Mutations in a minibinder against a DUF1508 domain-containing protein

The target is a DUF1508 domain-containing protein from a Desulfuromonadales bacterium.

Target sequence: MMTTKGLPQIEIRRAGSQEFYFVFRLPSDGIFISIFFENISDVTAAIENIQRHSKINEYYLLETTPTEQTYFIFKPKIKGPIGQSTMYDHVSAMKSGLQYMKKHLLSAEIVDLTP

Starting binder sequence: MSREEEIKEIKQLIKQTKKNIDPLKVLIKELKKNKASAKKLRKIKRAERNTEAMLIYFKERLAELQ

Predicted starting complex, target first:
């Protein structure tokens, strides 16, 4: 189990030109990672959306991979998915990560780590 | 957790993430060849793209620790 070094954080990061995203760390070395957005304002809006709806069970869709791993995506009813979790080897670990996100995402500190 | 332990864990996450990419790419090719539904194809393409984004993130984390 990876320990956190502080309070739960949502990290804004840049992958490239017009490729901004956010990450929320989950227990057991997991993450939730967003899709790419063209600018920081779109990332900020996406963070506000997922925080506001973070406790709505029906927005978390559970999936499996060809290699029998499980993960969840976050998909608001009207918009496309905002992001997905890591792929877990065990359903129990995936559900723990989902519960952690539901519990802590709303109150997480937003940290801009773009260059 | 120590810095060295964190580096080891991130290296393992990078390896695990890489292992997931090729099966998703193979599945995408099979779905296109078999003319699978647009919804199913979009779902698997998205999973593949997000897995590649995770690899970028873990590599950035590793660079920050070294």
């Amino acid at each position: 189990m990876m320990t956190t070094k502080g309070l739960p954080q949502i990290e804004i990061r840049r992958a490239g030109s017009q490729e901004f995203y956010f990450v929320f760390r989950l227990p057991s070395d997991g993450i939730f990672i967003s899709i790419f957005f063209e600018n920081i304002s779109d990332v900020t809006a996406a963070i506000e959306n997922i925080q506001r709806h973070s406790k709505i069970n029906e927005y978390y869709l559970l999936e499996t991979t060809p290699t029998e791993q499980t993960y969840f995506i976050f998909k608001p009813k009207i918009k496309g998915p905002i992001g997905q979790s890591t792929m877990y080897d065990h359903v129990s670990a995936m559900k723990s990560g989902l519960q952690y996100m539901k519990k802590h995402l709303l109150s997480a500190e937003i940290v801009d780590l773009t260059p | 957790m120590s810095r060295e332990e964190e580096i080891k864990e991130i290296k393992q996450l990078i390896k695990q993430t890489k292992k997931n990419i090729d099966p998703l790419k193979v599945l995408i090719k099979e779905l296109k060849k078999n003319k699978a539904s647009a919804k199913k194809l979009r779902k698997i393409k998205r999973a593949e793209r997000n897995t590649e984004a995770m690899l970028i993130y873990f590599k950035e984390r590793l660079a920050e620790l070294q």

All structures here are computed, as is every judgment that a mutation strengthens, weakens or maintains binding; none is measured.

1. E9L, in the binder's first helix, is expected to reduce affinity greatly. Glu9 lies near the target's Asp29, so removing its charge might seem helpful, yet the leucine variant cannot be placed reliably on the target. The contacts do not explain this, and the starting sequence remains the parent.

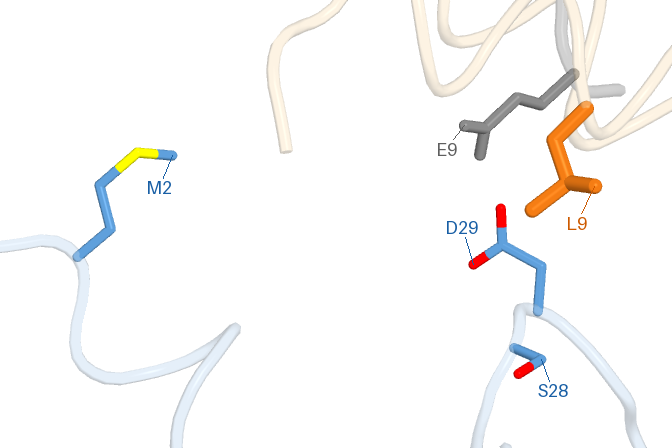
E9L near target Met2, Ser28 and Asp29, with the old side chain gray, the new one orange and target residues blue. Each close-up shows one of several predicted models, with close polar atoms joined by dashes; the text counts only contacts that most of the models share.

2. E52K, in the second helix, leaves predicted affinity essentially unchanged. Neither glutamate nor lysine engages the target consistently, which probably explains the tolerance of a charge reversal. Binder Met54 additionally meets target Ser85, but the mutation is not kept.

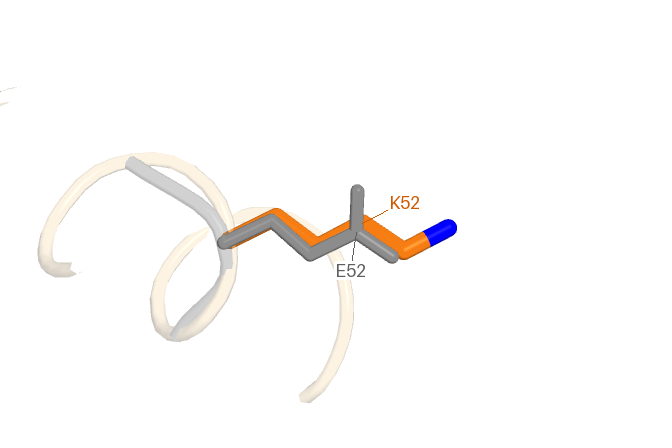
E52K, with no target residue close enough to be drawn.

3. P23N, in the first helix, brings a large predicted gain. Pro23 rests against target Thr67, whereas asparagine has no lasting partner; elsewhere, binder Ile56 settles against target Phe36. Proline lacks the backbone amide hydrogen used in helical hydrogen bonding, so the benefit may come from a more regular helix. This design becomes the parent sequence.

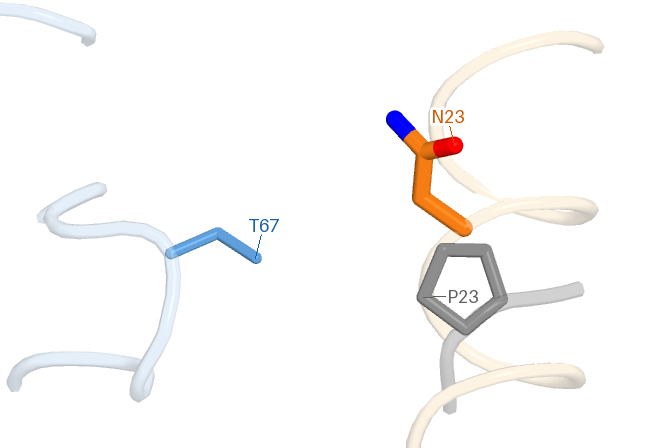
P23N beside target Thr67.

4. I56Y and Y57V, neighbors in the second helix, together give a large predicted loss. In the parent, Ile56 touches target Ala15 and Phe36, while Tyr57 lies against Arg13, Tyr21, Val23 and Ile31 and hydrogen-bonds to Glu11 and Arg25, all on target strands. The variant has no dependable binding mode. Valine offers neither tyrosine's broad ring nor its hydroxyl, a plausible cause, although added bulk at position 56 could also contribute. Both are discarded.

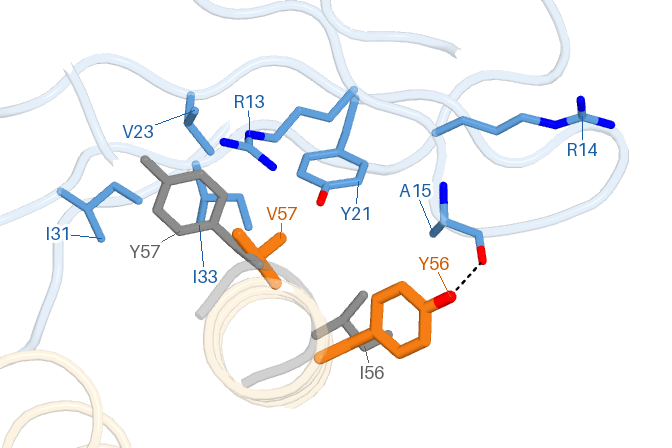
Y57V and I56Y among target Arg13, Ala15, Tyr21, Val23, Ile31 and Ile33.

5. The first-helix pair Q16K and N20D is expected to enhance affinity. Gln16 has no regular partner, but the longer lysine donates a hydrogen bond to the backbone of Met87, in a target loop. Asp20 hydrogen-bonds to target Gln69, which Asn20 only grazes in the parent, and also leans on Met87. Binder Tyr57 adds packing against target Glu11. The new polar contacts may secure the first helix, though the two effects cannot be separated. Both mutations enter the parent sequence.

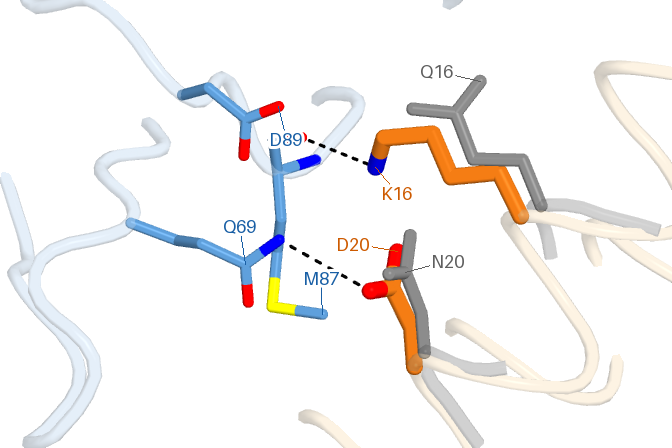
N20D and Q16K near target Gln69, Met87 and Asp89.

6. With R46S, in the second helix, predicted affinity holds about level. Arg46 lies against Pro81 in a target loop, while the short serine merely brushes target Gln84. Binder Ala47 gains contact with target Tyr71, and packing lapses between binder Asp20 and target Met87 and between binder Ile56 and target Phe36. The arginine appears dispensable, but the parent sequence is retained.

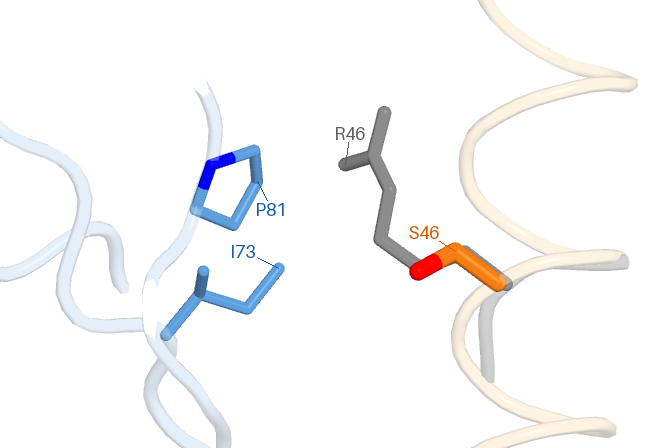
R46S near target Ile73 and Pro81.

7. A large predicted loss follows E9Y and A47F, one in each helix. Tyr9 replaces the like-charge pairing with target Asp29 by a hydrogen bond and packing. Phe47 presses on target Thr65, Tyr71, Gln84 and Met87, where alanine only skims Tyr71 and Gln84. However, binder Leu13 leaves target Asp29, and the hydrogen bonds of binder Lys16 and Asp20 disappear. The added bulk may push the first helix out of position, although position 9 is also sensitive on its own. Neither mutation is kept.

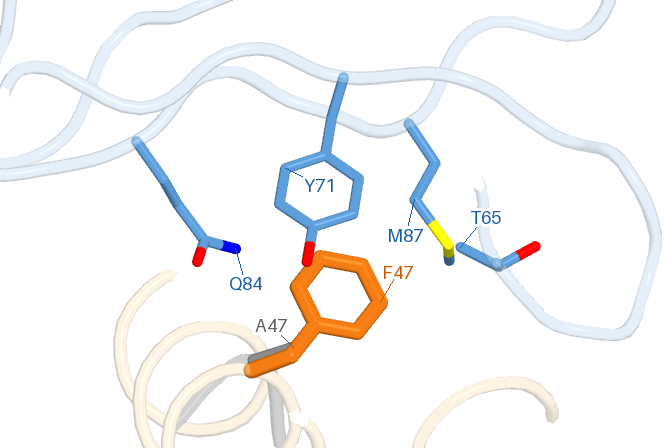
A47F among target Thr65, Tyr71, Gln84 and Met87.

8. D20P in the first helix and A53G in the second are expected to reduce affinity. Proline still touches target Met87 but cannot hydrogen-bond to target Gln69, and binder Lys16 loses its bond to the Met87 backbone. Glycine gives up alanine's packing on target Phe36, scarcely reaching it or Ile33. Binder Met54 picks up target Ser85. Both replacements tend to destabilize helices, which may compound the lost hydrogen bonds. The parent sequence stands.

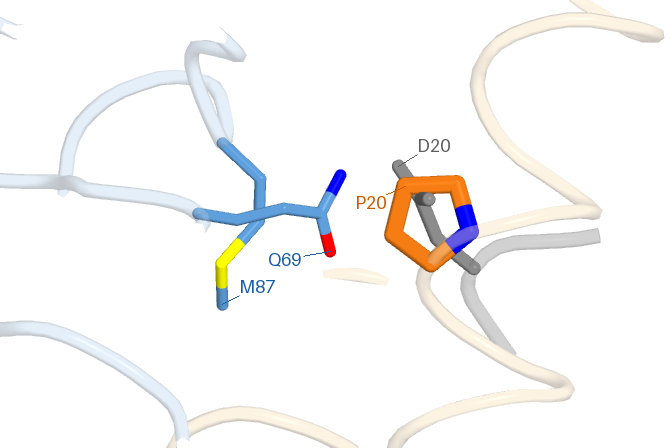
D20P beside target Gln69 and Met87.

9. Combining E6P in the first helix with A53V in the second produces a predicted loss. Position 6 stays clear of the target with either residue. Valine extends alanine's contact with target Phe36 to Tyr21 and Ile33, but binder Asp20, Ile56 and Tyr57 lose their packing on target Met87, Phe36 and Glu11, respectively. Either a helix disturbed by proline or crowding by the branched valine could be responsible, and neither is adopted.

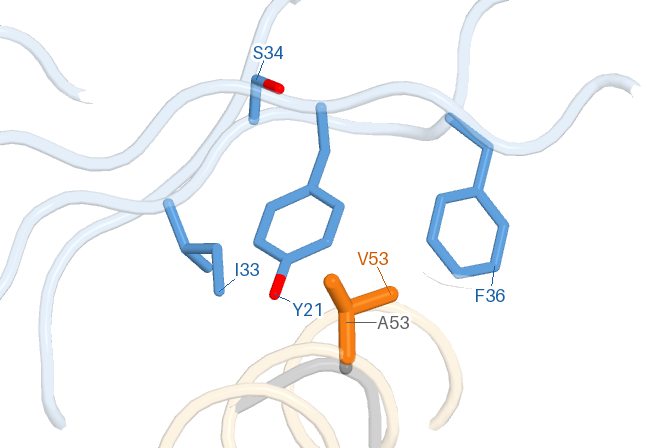
A53V among target Tyr21, Ile33, Ser34 and Phe36.

10. R46E and E64W, both in the second helix, are expected to reduce affinity sharply. Glu46 makes only glancing contact with target Pro81 and Gln84. Trp64 forfeits glutamate's salt bridge to target Arg13 and finds no substitute. Binder Ala47 reaches target Tyr71, while binder Ile56 and Tyr57 lose packing on target Phe36 and Glu11. Since serine is tolerated at position 46, the broken salt bridge is a likely cause, though a negative charge at 46 could carry its own cost. The pair is set aside.

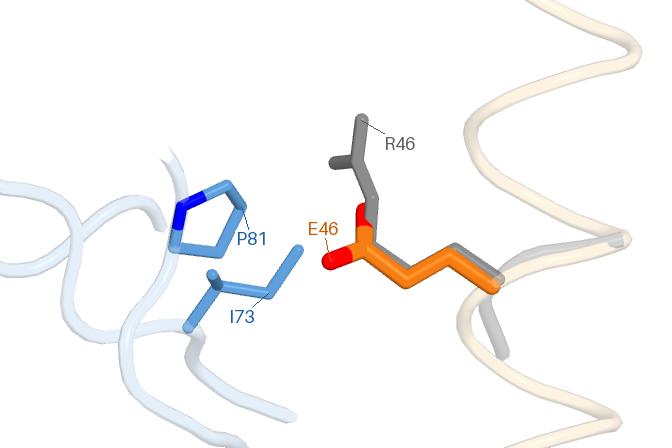
R46E near target Ile73 and Pro81.

11. For I56V and R61K, conservative changes in the second helix, the result is a predicted loss. The shorter Val56 contacts target Ala15 instead of Phe36. Arg61 already sits near the positive target Arg25, and lysine lies close to both Arg25 and Arg13. Poorer hydrophobic contact or greater repulsion could account for the outcome. The parent sequence is unchanged.

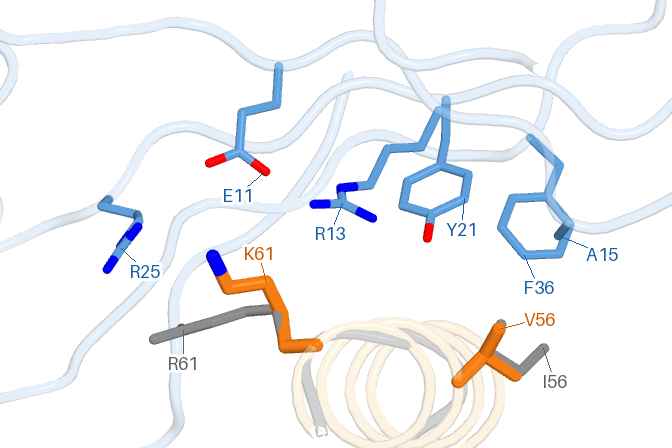
R61K and I56V near target Glu11, Arg13, Ala15, Tyr21, Arg25 and Phe36.

12. E60L alone, in the second helix, causes a large predicted loss. Glu60 forms a salt bridge with target Arg13, which leucine cannot reproduce, and the modelled complex becomes uncertain. This is the most direct evidence that Arg13 calls for an acidic partner. Glu60 stays.

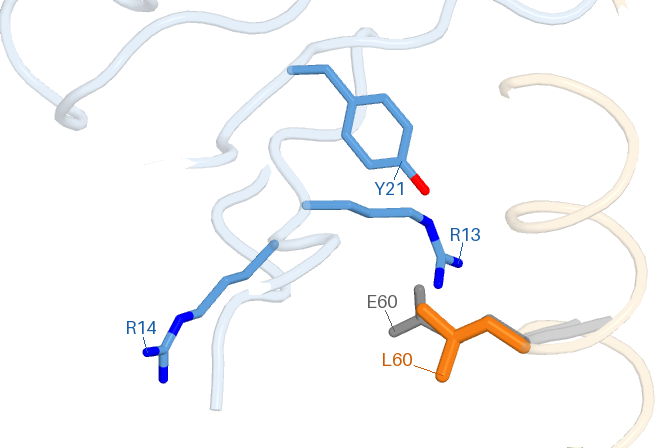
E60L laid onto the parent's pose, near target Arg13, Arg14 and Tyr21.

13. A53G and F58Y, in the second helix, roughly preserve predicted affinity. Gly53 again withdraws from target Phe36, and Tyr58 only skims target Asp29 and Ile31, whereas phenylalanine rests on Ile31. Binder Asp20 slips off target Met87, and binder Tyr57 loses its hydrogen bond and packing with target Glu11. These contacts seem to have some latitude. The tolerance of glycine here points to D20P as the likelier liability in design 8. The parent sequence is retained.

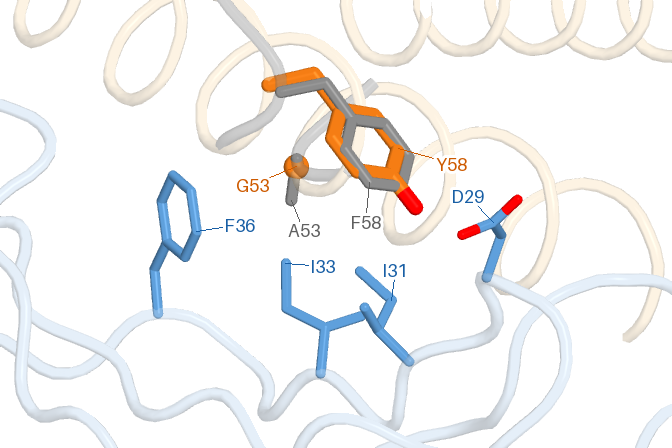
A53G and F58Y near target Asp29, Ile31, Ile33 and Phe36.

14. The second-helix mutations K43A and R61H are expected to reduce affinity. Lys43 packs against target Glu63 and forms a salt bridge with it, while alanine just brushes target Tyr71. His61 exchanges the like-charge approach to target Arg25 for a hydrogen bond, and binder Tyr57 loses packing on target Glu11. The missing salt bridge may outweigh the new bond, but Arg61 could also be useful, since both designs replacing it fare worse. Neither mutation is carried forward.

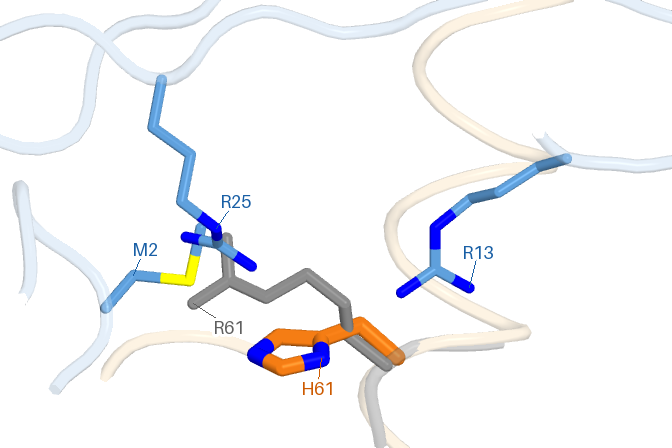
R61H near target Met2, Arg13 and Arg25.

15. M54F with E64Y, in the second helix, leads to a large predicted loss. The flexible Met54 fits among target Ile31, Ile33, Gln84 and Thr86, and Glu64 pairs with target Arg13. With the aromatic replacements, no reliable arrangement of the complex emerges. A rigid ring may fit the methionine's site poorly, and tyrosine, like tryptophan earlier, removes the charge at 64. The parent keeps both original residues.

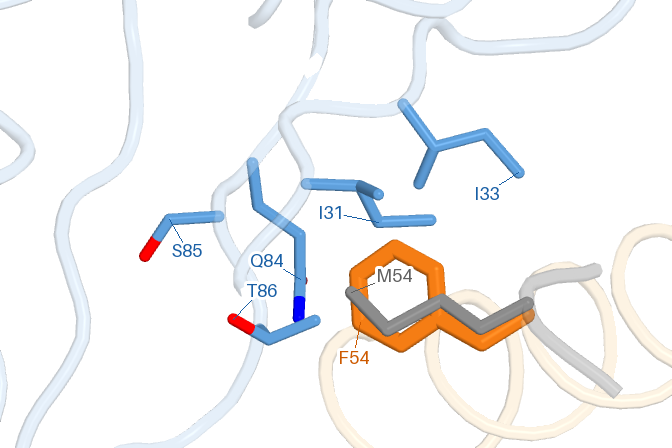
M54F among target Ile31, Ile33, Gln84, Ser85 and Thr86.

16. E9G and K16E, in the first helix, are expected to reduce affinity substantially. Neither new residue keeps hold of the target. Glycine removes the charge near target Asp29, while glutamate cannot donate lysine's hydrogen bond to the target Met87 backbone. Binder Asp20, Ile56 and Tyr57 also lose packing on target Met87, Phe36 and Glu11. The lost hydrogen bond may matter, but every design replacing Glu9 fares much worse, so the cause is unresolved. Both are dropped.

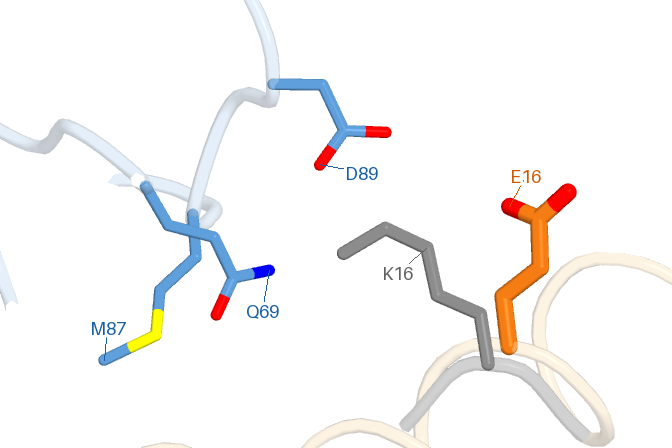
K16E near target Gln69, Met87 and Asp89.

17. K15R and L27W, in the first helix, yield a predicted gain. Position 15 has no persistent target contact before or after. Leu27 touches target Pro66, and the broader tryptophan covers both Pro66 and Thr65. Binder Lys43 and Ala47 gain packing on target Ile73 and Tyr71, although binder Ile56 leaves target Phe36. Ring stacking against proline is a plausible source of the gain, but the tryptophan is not tested alone. Both mutations are kept.

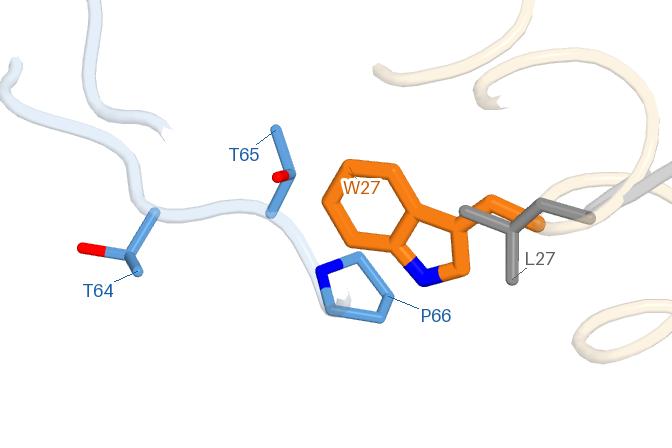
L27W beside target Thr64, Thr65 and Pro66.

Design 17 is the best overall. It carries K15R, Q16K, N20D, P23N and L27W, all in the first helix, and shows a large predicted gain over the start, with a confidently modelled interface.

Final binder sequence: MSREEEIKEIKQLIRKTKKDIDNLKVWIKELKKNKASAKKLRKIKRAERNTEAMLIYFKERLAELQ

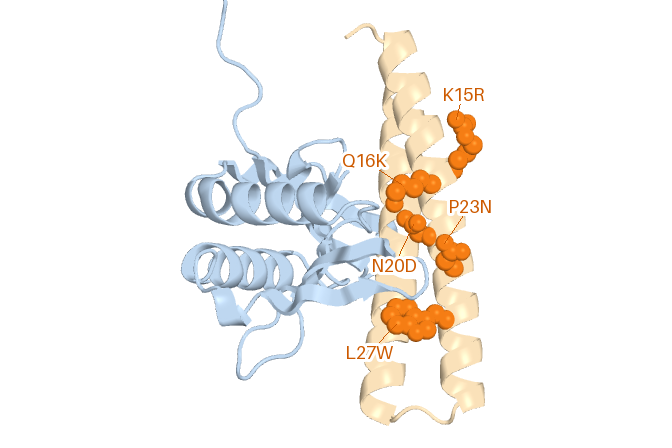
The final complex, with the target pale blue, the binder pale orange and side chains that differ from the start as orange spheres.

The predictions favor a second helix that matches both the charged and the hydrophobic parts of the target's strands. Target Arg13 is best met by acidic residues at binder positions 60 and 64, with the firmest evidence for Glu60, and target Glu63 by lysine at 43. Between these, binder Tyr57 supplies a ring and hydroxyl for the surface around target Tyr21, Val23 and Arg25, while Met54 offers a flexible hydrophobic chain to target Ile31 and Ile33. Small residues suit binder positions 47 and 53, whereas 46 and 52 show some freedom.

On the first helix, the predictions favor a hydrogen-bond donor at 16 for the target Met87 backbone, an acceptor at 20 for target Gln69, and a broad aromatic at 27 over target Thr65 and Pro66, though each comes from a paired change. They argue against proline within this helix, against trading the salt-bridging residues for hydrophobic ones, and against bulk that adds local contacts while displacing others. They also favor keeping binder Glu9, despite its proximity to target Asp29, for reasons the contacts do not reveal.